Reshaping a minibinder against a Fonsecaea nucleoside hydrolase domain

The target is an inosine/uridine-preferring nucleoside hydrolase domain-containing protein from the fungus Fonsecaea. The site is mostly helical and largely hydrophobic, spanning target residues around R77 to F89, D107 to V123 and F171 to T186. The binder has 63 residues and three helices.

Target sequence: MGQPYQDNKGTTHARSGNRTPFAEFNIWADPESARSVFQNPLLKAKTTLIPLDVTHQAYATPEVQRMLLNGINGPTRLRTMFNELLMFFAHKYAEVFGLNEGPPLHDPLAVAVLLGNHPDAAVRINFDDNGGERWDVDVVLEGEQIGRTVITKAMNGQGVKIPRTLDITKFWQTLEECLASADKVTGYMK

Starting binder: RYFSDFSDEEIKKNPKSAFYLYVIDMLADDIEEKFDPDDEDVKEVVEGLRKFAEQQYNKIKGL

The predicted pose of the binder on its target:
């Protein structure tokens, strides 16, 4: 996990750390605040960091693309446009990064963390932290690597949660349900 | 973006609506950026997505 910042912003599921554990985007702008969140003894235990290698487990493969396009009721204008966006990003990712399985959906994945602790299993998306692993996360405050995260295993079990994987099937199902709900507003015509 | 409008408690009450709001708002932005803005189908889809996002926003606020 040593290099979340090739400015491959797709790794950044972080938002402002004070309100949400997704504040990774703001690390470049305010690394002192980011470091404060990660090392705050009250906040770090409820902060979840989604690393790039986890977001790369959520590829929109051709099989996933077909499921999202068709849903239960067949294609819609919304789903067709979404599929075209996915194909556009898949082309860019294959050219630039060699990711031939499809584009990763990093931003929706970061927001899916909101569902990770939900008591209702129908809503919950499980994130695997290998039995509760916690990490000490530091942020470089000076120099050319300002904003870089430095991650070491927390020996006492206190620290930031960094999942190793997630329930990919449930994630895609939840995203499909989002599209199905939106279809009711945007209409079913092609 | 919208997350600054909500407290952590509001989001915890309706996390699925927050997920929907974020995803759909981003999708609408992407469609506006990548598709022909003068295409009537594009305009109608974006308008519908913004309306759907507003519905999710109101659910989070309890309206």
């Amino acid at each position: 996990m040593g290099q979340p910042y090739q400015d491959n912003k797709g790794t950044t599921h972080a938002r402002s750390g004070n309100r949400t554990p997704f504040a990774e985007f703001n690390i470049w702008a305010d690394p002192e605040s980011a470091r404060s969140v990660f090392q705050n003894p009250l906040l770090k235990a409820k902060t979840t960091l989604i690393p790039l290698d986890v977001t790369h487990q959520a590829y929109a493969t051709p099989e996933v693309q077909r499921m999202l396009l068709n849903g239960i009721n067949g294609p819609t204008r919304l789903r067709t446009m979404f599929n075209e966006l996915l194909m556009f990003f898949a082309h860019k990712y294959a050219e630039v990064f060699g990711l031939n399985e499809g584009p990763p959906l990093h931003d929706p994945l970061a927001v899916a963390v909101l569902l990770g602790n939900h008591p209702d299993a129908a809503v919950r998306i499980n994130f695997d932290d290998n039995g509760g692993e916690r990490w000490d996360v530091d942020v470089v405050l000076e120099g050319e690597q300002i904003g870089r995260t430095v991650i070491t295993k927390a020996m006492n079990g206190q620290g930031v949660k960094i999942p190793r994987t997630l329930d990919i099937t449930k994630f895609w199902q939840t995203l499909e349900e989002c599209l199905a709900s939106a279809d009711k507003v945007t209409g079913y015509m092609k | 973006r919208y997350f600054s409008d909500f407290s952590d408690e509001e989001i915890k009450k309706n996390p699925k609506s927050a997920f929907y709001l974020y995803v759909i708002d981003m999708l609408a932005d992407d469609i506006e950026e990548k598709f022909d803005p003068d295409d009537e189908d594009v305009k109608e889809v974006v308008e519908g997505l913004r309306k759907f996002a507003e519905q999710q926003y109101n659910k989070i606020k309890g309206l």

All structures and binding changes here are computed by a model, not measured. Each round changes the template, the best design so far, and is compared with it. Changed residues always belong to the binder.

Round 1 makes P15Y/F19V/Y22D/M26Y in helix 2. P15 touches target L114, L115 and H118, F19 the patch around V111, Y22 target R15, D107 and V111, and M26 target D107. The changes are predicted to render the binder less potent, so the template stays. The model cannot place this variant reliably, leaving no contacts to explain the loss.

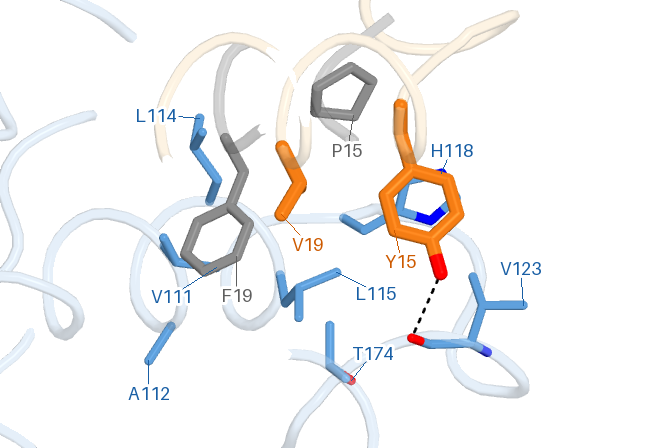
F19V and P15Y near target V111, L114 and L115, with old side chains gray, new ones orange and target residues blue. Throughout, dashed lines are the polar contacts of just the one model drawn; the text counts only contacts that most of the models share.

Round 2 makes F3L/K16L/K34Y/F35M. Loop residue F3 grazes target R15, V111 and L114, and K16 grazes L115 and E177. K34, ending helix 2, touches target L85 and F88, and neighboring F35 touches M81, E84 and L85. Predicted affinity improves greatly, and this becomes the template. L3 reaches target F22, L16 meets L115 and V123, Y34 adds F89, and M35 keeps M81. Replacing lysines beside hydrophobic surface plausibly helps, though no change is isolated.

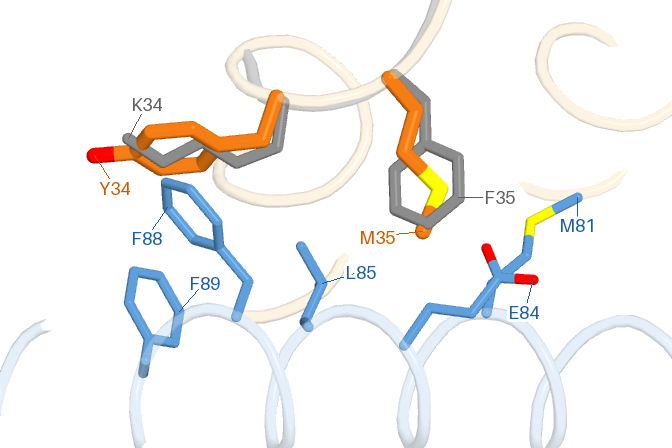
K34Y and F35M near target M81, L85, F88 and F89.

Round 3 makes L3H/Y20E. L3 touches target F22, and Y20, in helix 2, touches C178. The binder is predicted to hold the target less firmly, and the template stays. E20 still meets target C178, but H3 has no stable partner and binder F19 loses target F171. Lost hydrophobic contact may be responsible.

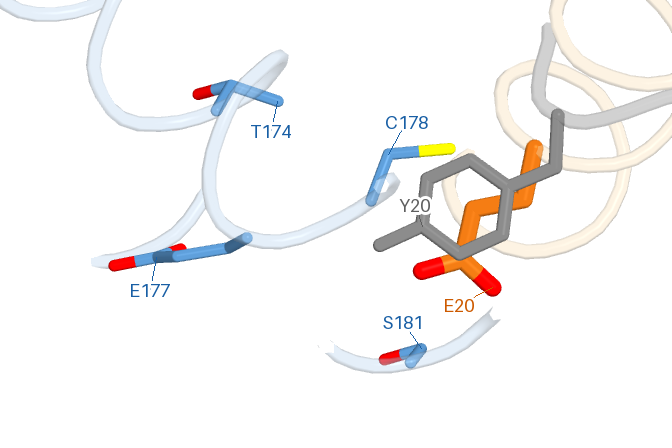
Y20E near target E177, C178 and S181.

Round 4 makes A18V/F19N in helix 2. A18 grazes target L114, while F19 lies against P108, V111, A112, L115, F171 and T174. The predicted grip loosens sharply, and both changes are dropped. V18 still only grazes target L114, and N19 keeps just V111 and L115. A small polar amide probably cannot replace a ring in this hydrophobic pocket.

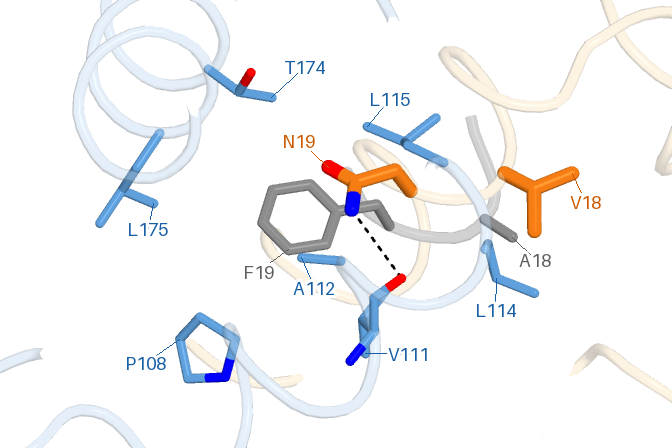
F19N and A18V near target P108, V111, L114 and L115.

Round 5 makes Y22H/L49K. Y22 touches target D107 and V111, and L49, in helix 3, touches L78 and T186. The pair is predicted to render the binder far less potent and is discarded. No reliable pose emerges. A charge beside target L78 could be costly, but H22 may contribute too.

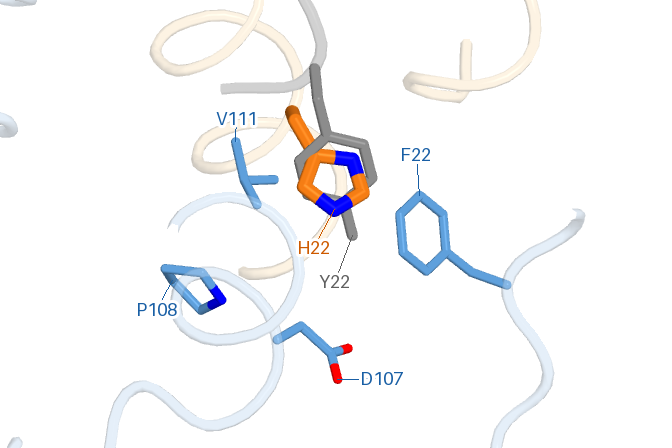
Y22H near target D107, P108 and V111.

Round 6 makes D8E/K12E in helix 1. D8 touches target R19, and K12 has no stable partner. Predicted affinity is retained, and the template stays. Neither glutamate engages the target, suggesting that the R19 contact matters little.

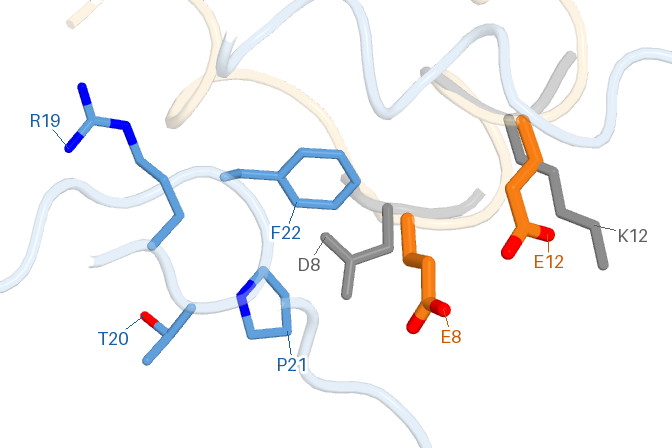
D8E and K12E near target R19, T20 and P21.

Round 7 makes Y2S/D8Y. Y2, in the opening loop, has no lasting target contact, and D8 touches target R19. The binder is predicted to hold the target more firmly, and this becomes the template. Y8 meets target L114, while binder F19 gains target L175 and binder V23 gains P108. Closer seating of helix 2 may explain the gain, which belongs to the pair.

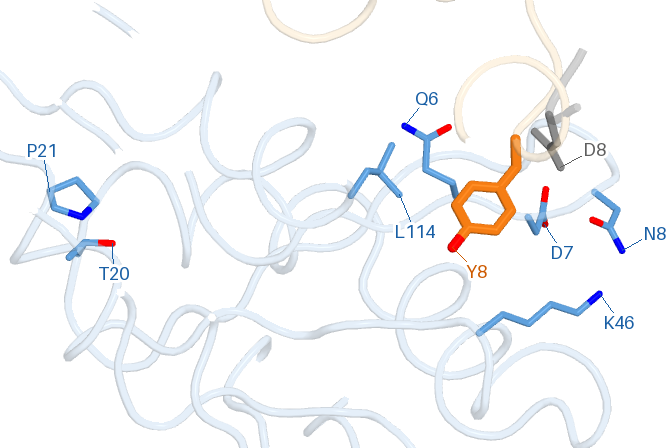
D8Y near target T20, P21 and L114.

Round 8 makes I11Q/Y20D. I11, in helix 1, touches target L114, and Y20 touches C178. The predicted grip neither tightens nor loosens, so the template stays. Both replacements keep those partners, and binder Y22 gains a hydrogen bond to target D107. These positions seem to tolerate polar side chains.

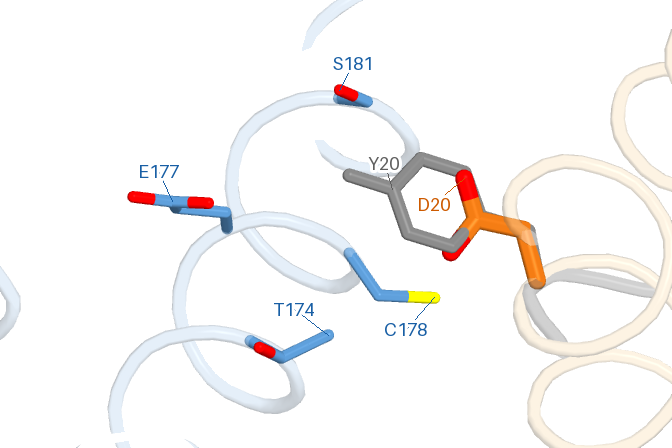
Y20D near target E177, C178 and S181.

Round 9 makes I31L/L49Q. I31, in helix 2, touches target M81, and L49 touches L78 and T186. The changes are predicted to render the binder much less potent and are dropped. The model finds no dependable placement. A polar group at 49 is again suspect, although the altered branching at 31 could also matter.

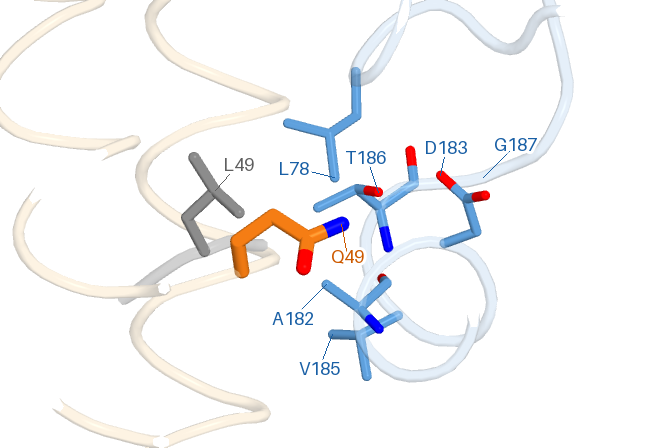
L49Q near target L78, A182 and T186, with the variant laid onto the earlier design's pose.

Round 10 makes Y20D/E47K. Y20 touches target C178, while E47, in helix 3, has no regular partner. Predicted affinity is about unchanged, and the template stays. D20 keeps target C178, and K47 remains unengaged. With an acid tolerated twice at 20, round 3's loss may owe more to L3H, though glutamate and aspartate differ in reach.

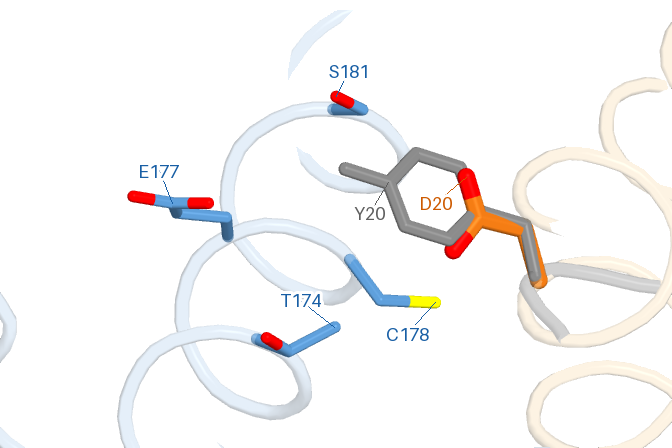
Y20D beside target T174, E177 and C178.

Round 11 makes Y34L/L49F. Y34 touches target L85, F88 and F89, and L49 touches L78 and T186. The binder is predicted to hold the target about as firmly, so the template stays. L34 keeps target F88 and F89, and F49 keeps L78. Both positions appear to accept aliphatic or aromatic side chains.

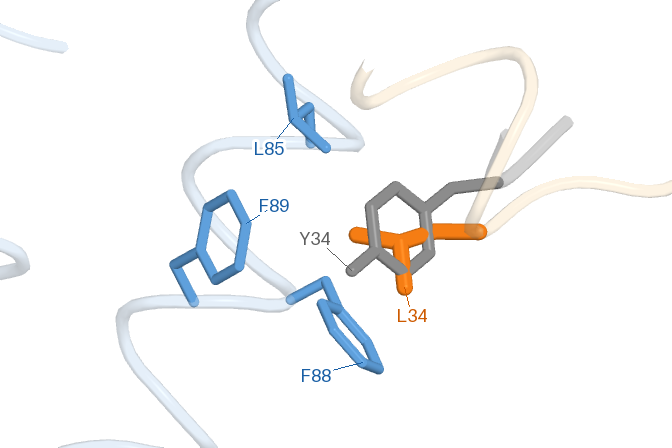
Y34L near target L85, F88 and F89.

Round 12 makes L16E/D41N. L16 touches target L115 and V123, and D41, in helix 3, forms a salt bridge with R77. The modelled grip is about the same, and the template stays. N41 hydrogen-bonds to target R77, while E16 sits near the like charge of E177. That apparent repulsion brings no net penalty, which the contacts do not explain.

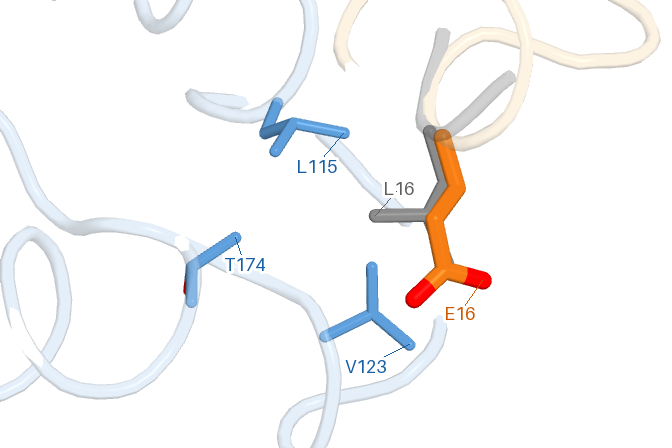
L16E near target L115, V123 and T174.

Round 13 makes Y8S/L49G. Y8 touches target L114, and L49 touches L78 and T186. The pair is predicted to leave the binder about equally potent, so the template stays. S8 loses its contact, and G49 only brushes target T186. Neither large side chain seems essential, so any trouble at 49 more likely comes from adding polarity than from losing bulk.

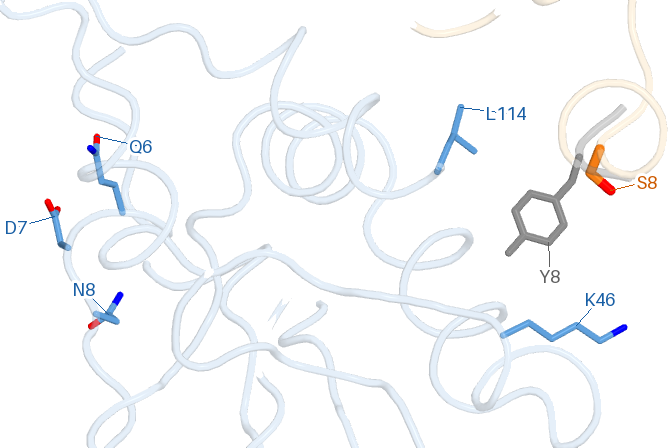
Y8S near target N8, K46 and L114.

Round 14 makes E9I/F19R. E9, in helix 1, has no stable partner, while F19 fills the pocket that includes target P108, A112, F171 and L175. Predicted affinity falls steeply, and the changes are dropped. I9 stays unengaged. R19 of the binder forms a salt bridge with target E177 and a hydrogen bond to the V123 backbone, but loses the pocket residues just named, and the pose shifts. Polar bonds apparently cannot repay the lost packing.

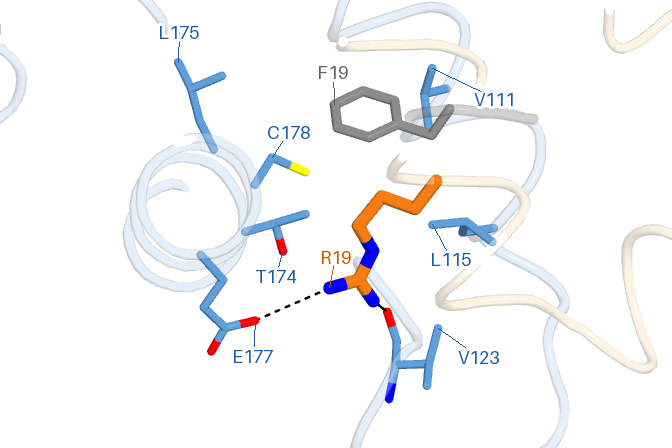
F19R near target V111, L115, V123 and E177.

Round 15 makes I24V/I31L/V45T/L49N. In helix 2, I24 touches target C178 and I31 touches M81. In helix 3, V45 touches target R77, L78 and M81, and L49 touches L78 and T186. The binder is predicted to hold the target far less firmly, and the template stays. The pose moves: L31 keeps target M81, T45 loses R77, and V24 and N49 make only glancing contact. Polar groups around target L78 are a plausible cause, though I31L is present again.

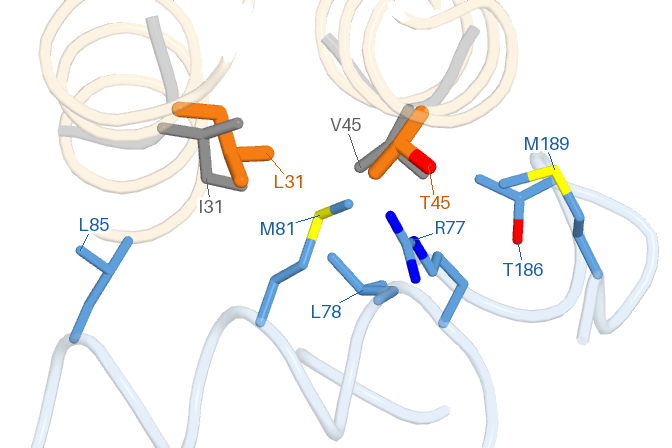
V45T and I31L near target R77, L78 and M81.

Round 16 makes Y34W/M35L/D41V/F52V. Y34 touches target L85, F88 and F89, M35 touches M81 and L85, and D41 pairs with R77. F52, in helix 3, touches target S181, A182 and V185. The predicted grip holds roughly level, so the template stays. W34 and L35 keep the same partners, V41 rests against target R77 and M81, and V52 keeps A182 and V185. Nonpolar contact seems able to stand in for the salt bridge.

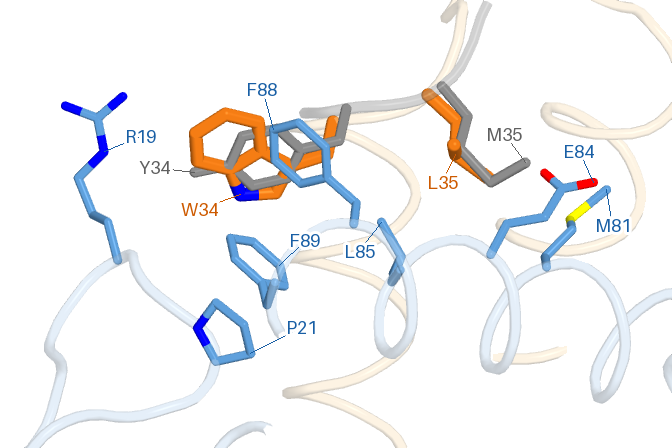
Y34W and M35L near target M81, L85, F88 and F89.

Round 17 makes I31R/F52Q. I31 touches target M81, and F52 touches S181, A182 and V185. The pair is predicted to render the binder far less potent and is discarded. R31 finds no stable partner, while Q52 keeps target A182 and V185 and hydrogen-bonds to S181. Both changes put polar groups at nonpolar contacts, and either could be responsible.

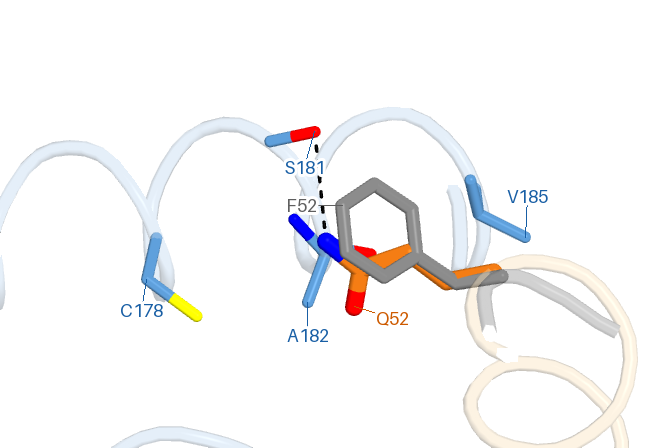
F52Q near target S181, A182 and V185.

Round 18 makes M35L/L49I. M35 touches target M81 and L85, and L49 touches L78 and T186. Predicted affinity is retained, and the template stays. L35 keeps both partners and I49 keeps target L78, probably because both remain hydrophobic and similar in size.

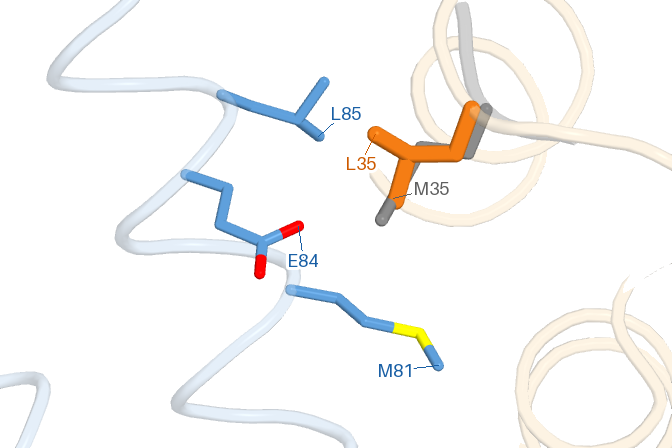
M35L near target M81, E84 and L85.

The best design is the round 7 template, carrying Y2S/F3L/D8Y/K16L/K34Y/F35M. It is predicted to bind far better than the start, with a confidently modelled interface.

Final binder: RSLSDFSYEEIKKNPLSAFYLYVIDMLADDIEEYMDPDDEDVKEVVEGLRKFAEQQYNKIKGL

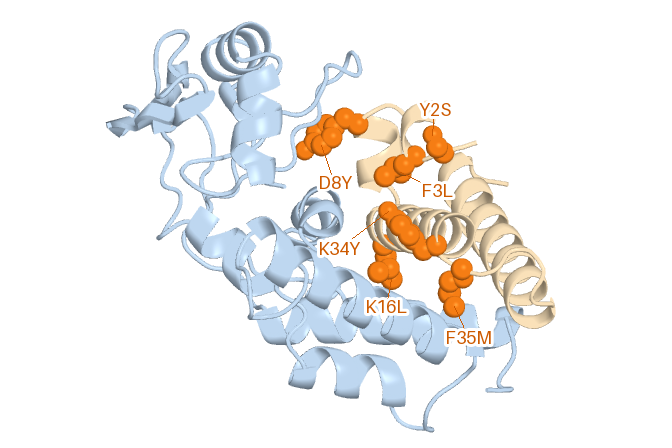
The final complex, with the target pale blue, the binder pale orange and side chains that differ from the start as orange spheres.

The predictions favor a largely hydrophobic face on binder helices 2 and 3. Keep F19 in the pocket around target V111, L115 and L175, with P15, Y22 and V23 nearby. Keep I31 and V45 against target M81. Every variant altering binder position 19, 22 or 31 fares worse, though always alongside other changes. Hydrophobic side chains of varied size suit binder positions 34 and 35, facing target M81 to F89, and 52, facing A182 and V185. Position 49, beside target L78, accepts leucine, isoleucine, phenylalanine or even glycine. Binder positions 8, 11, 16, 20 and 41 are more forgiving, and the salt bridge from 41 to target R77 appears optional. The predictions argue against polar or charged side chains at 19, 31 and 49, and against trading buried hydrophobic contact for a new hydrogen bond or salt bridge.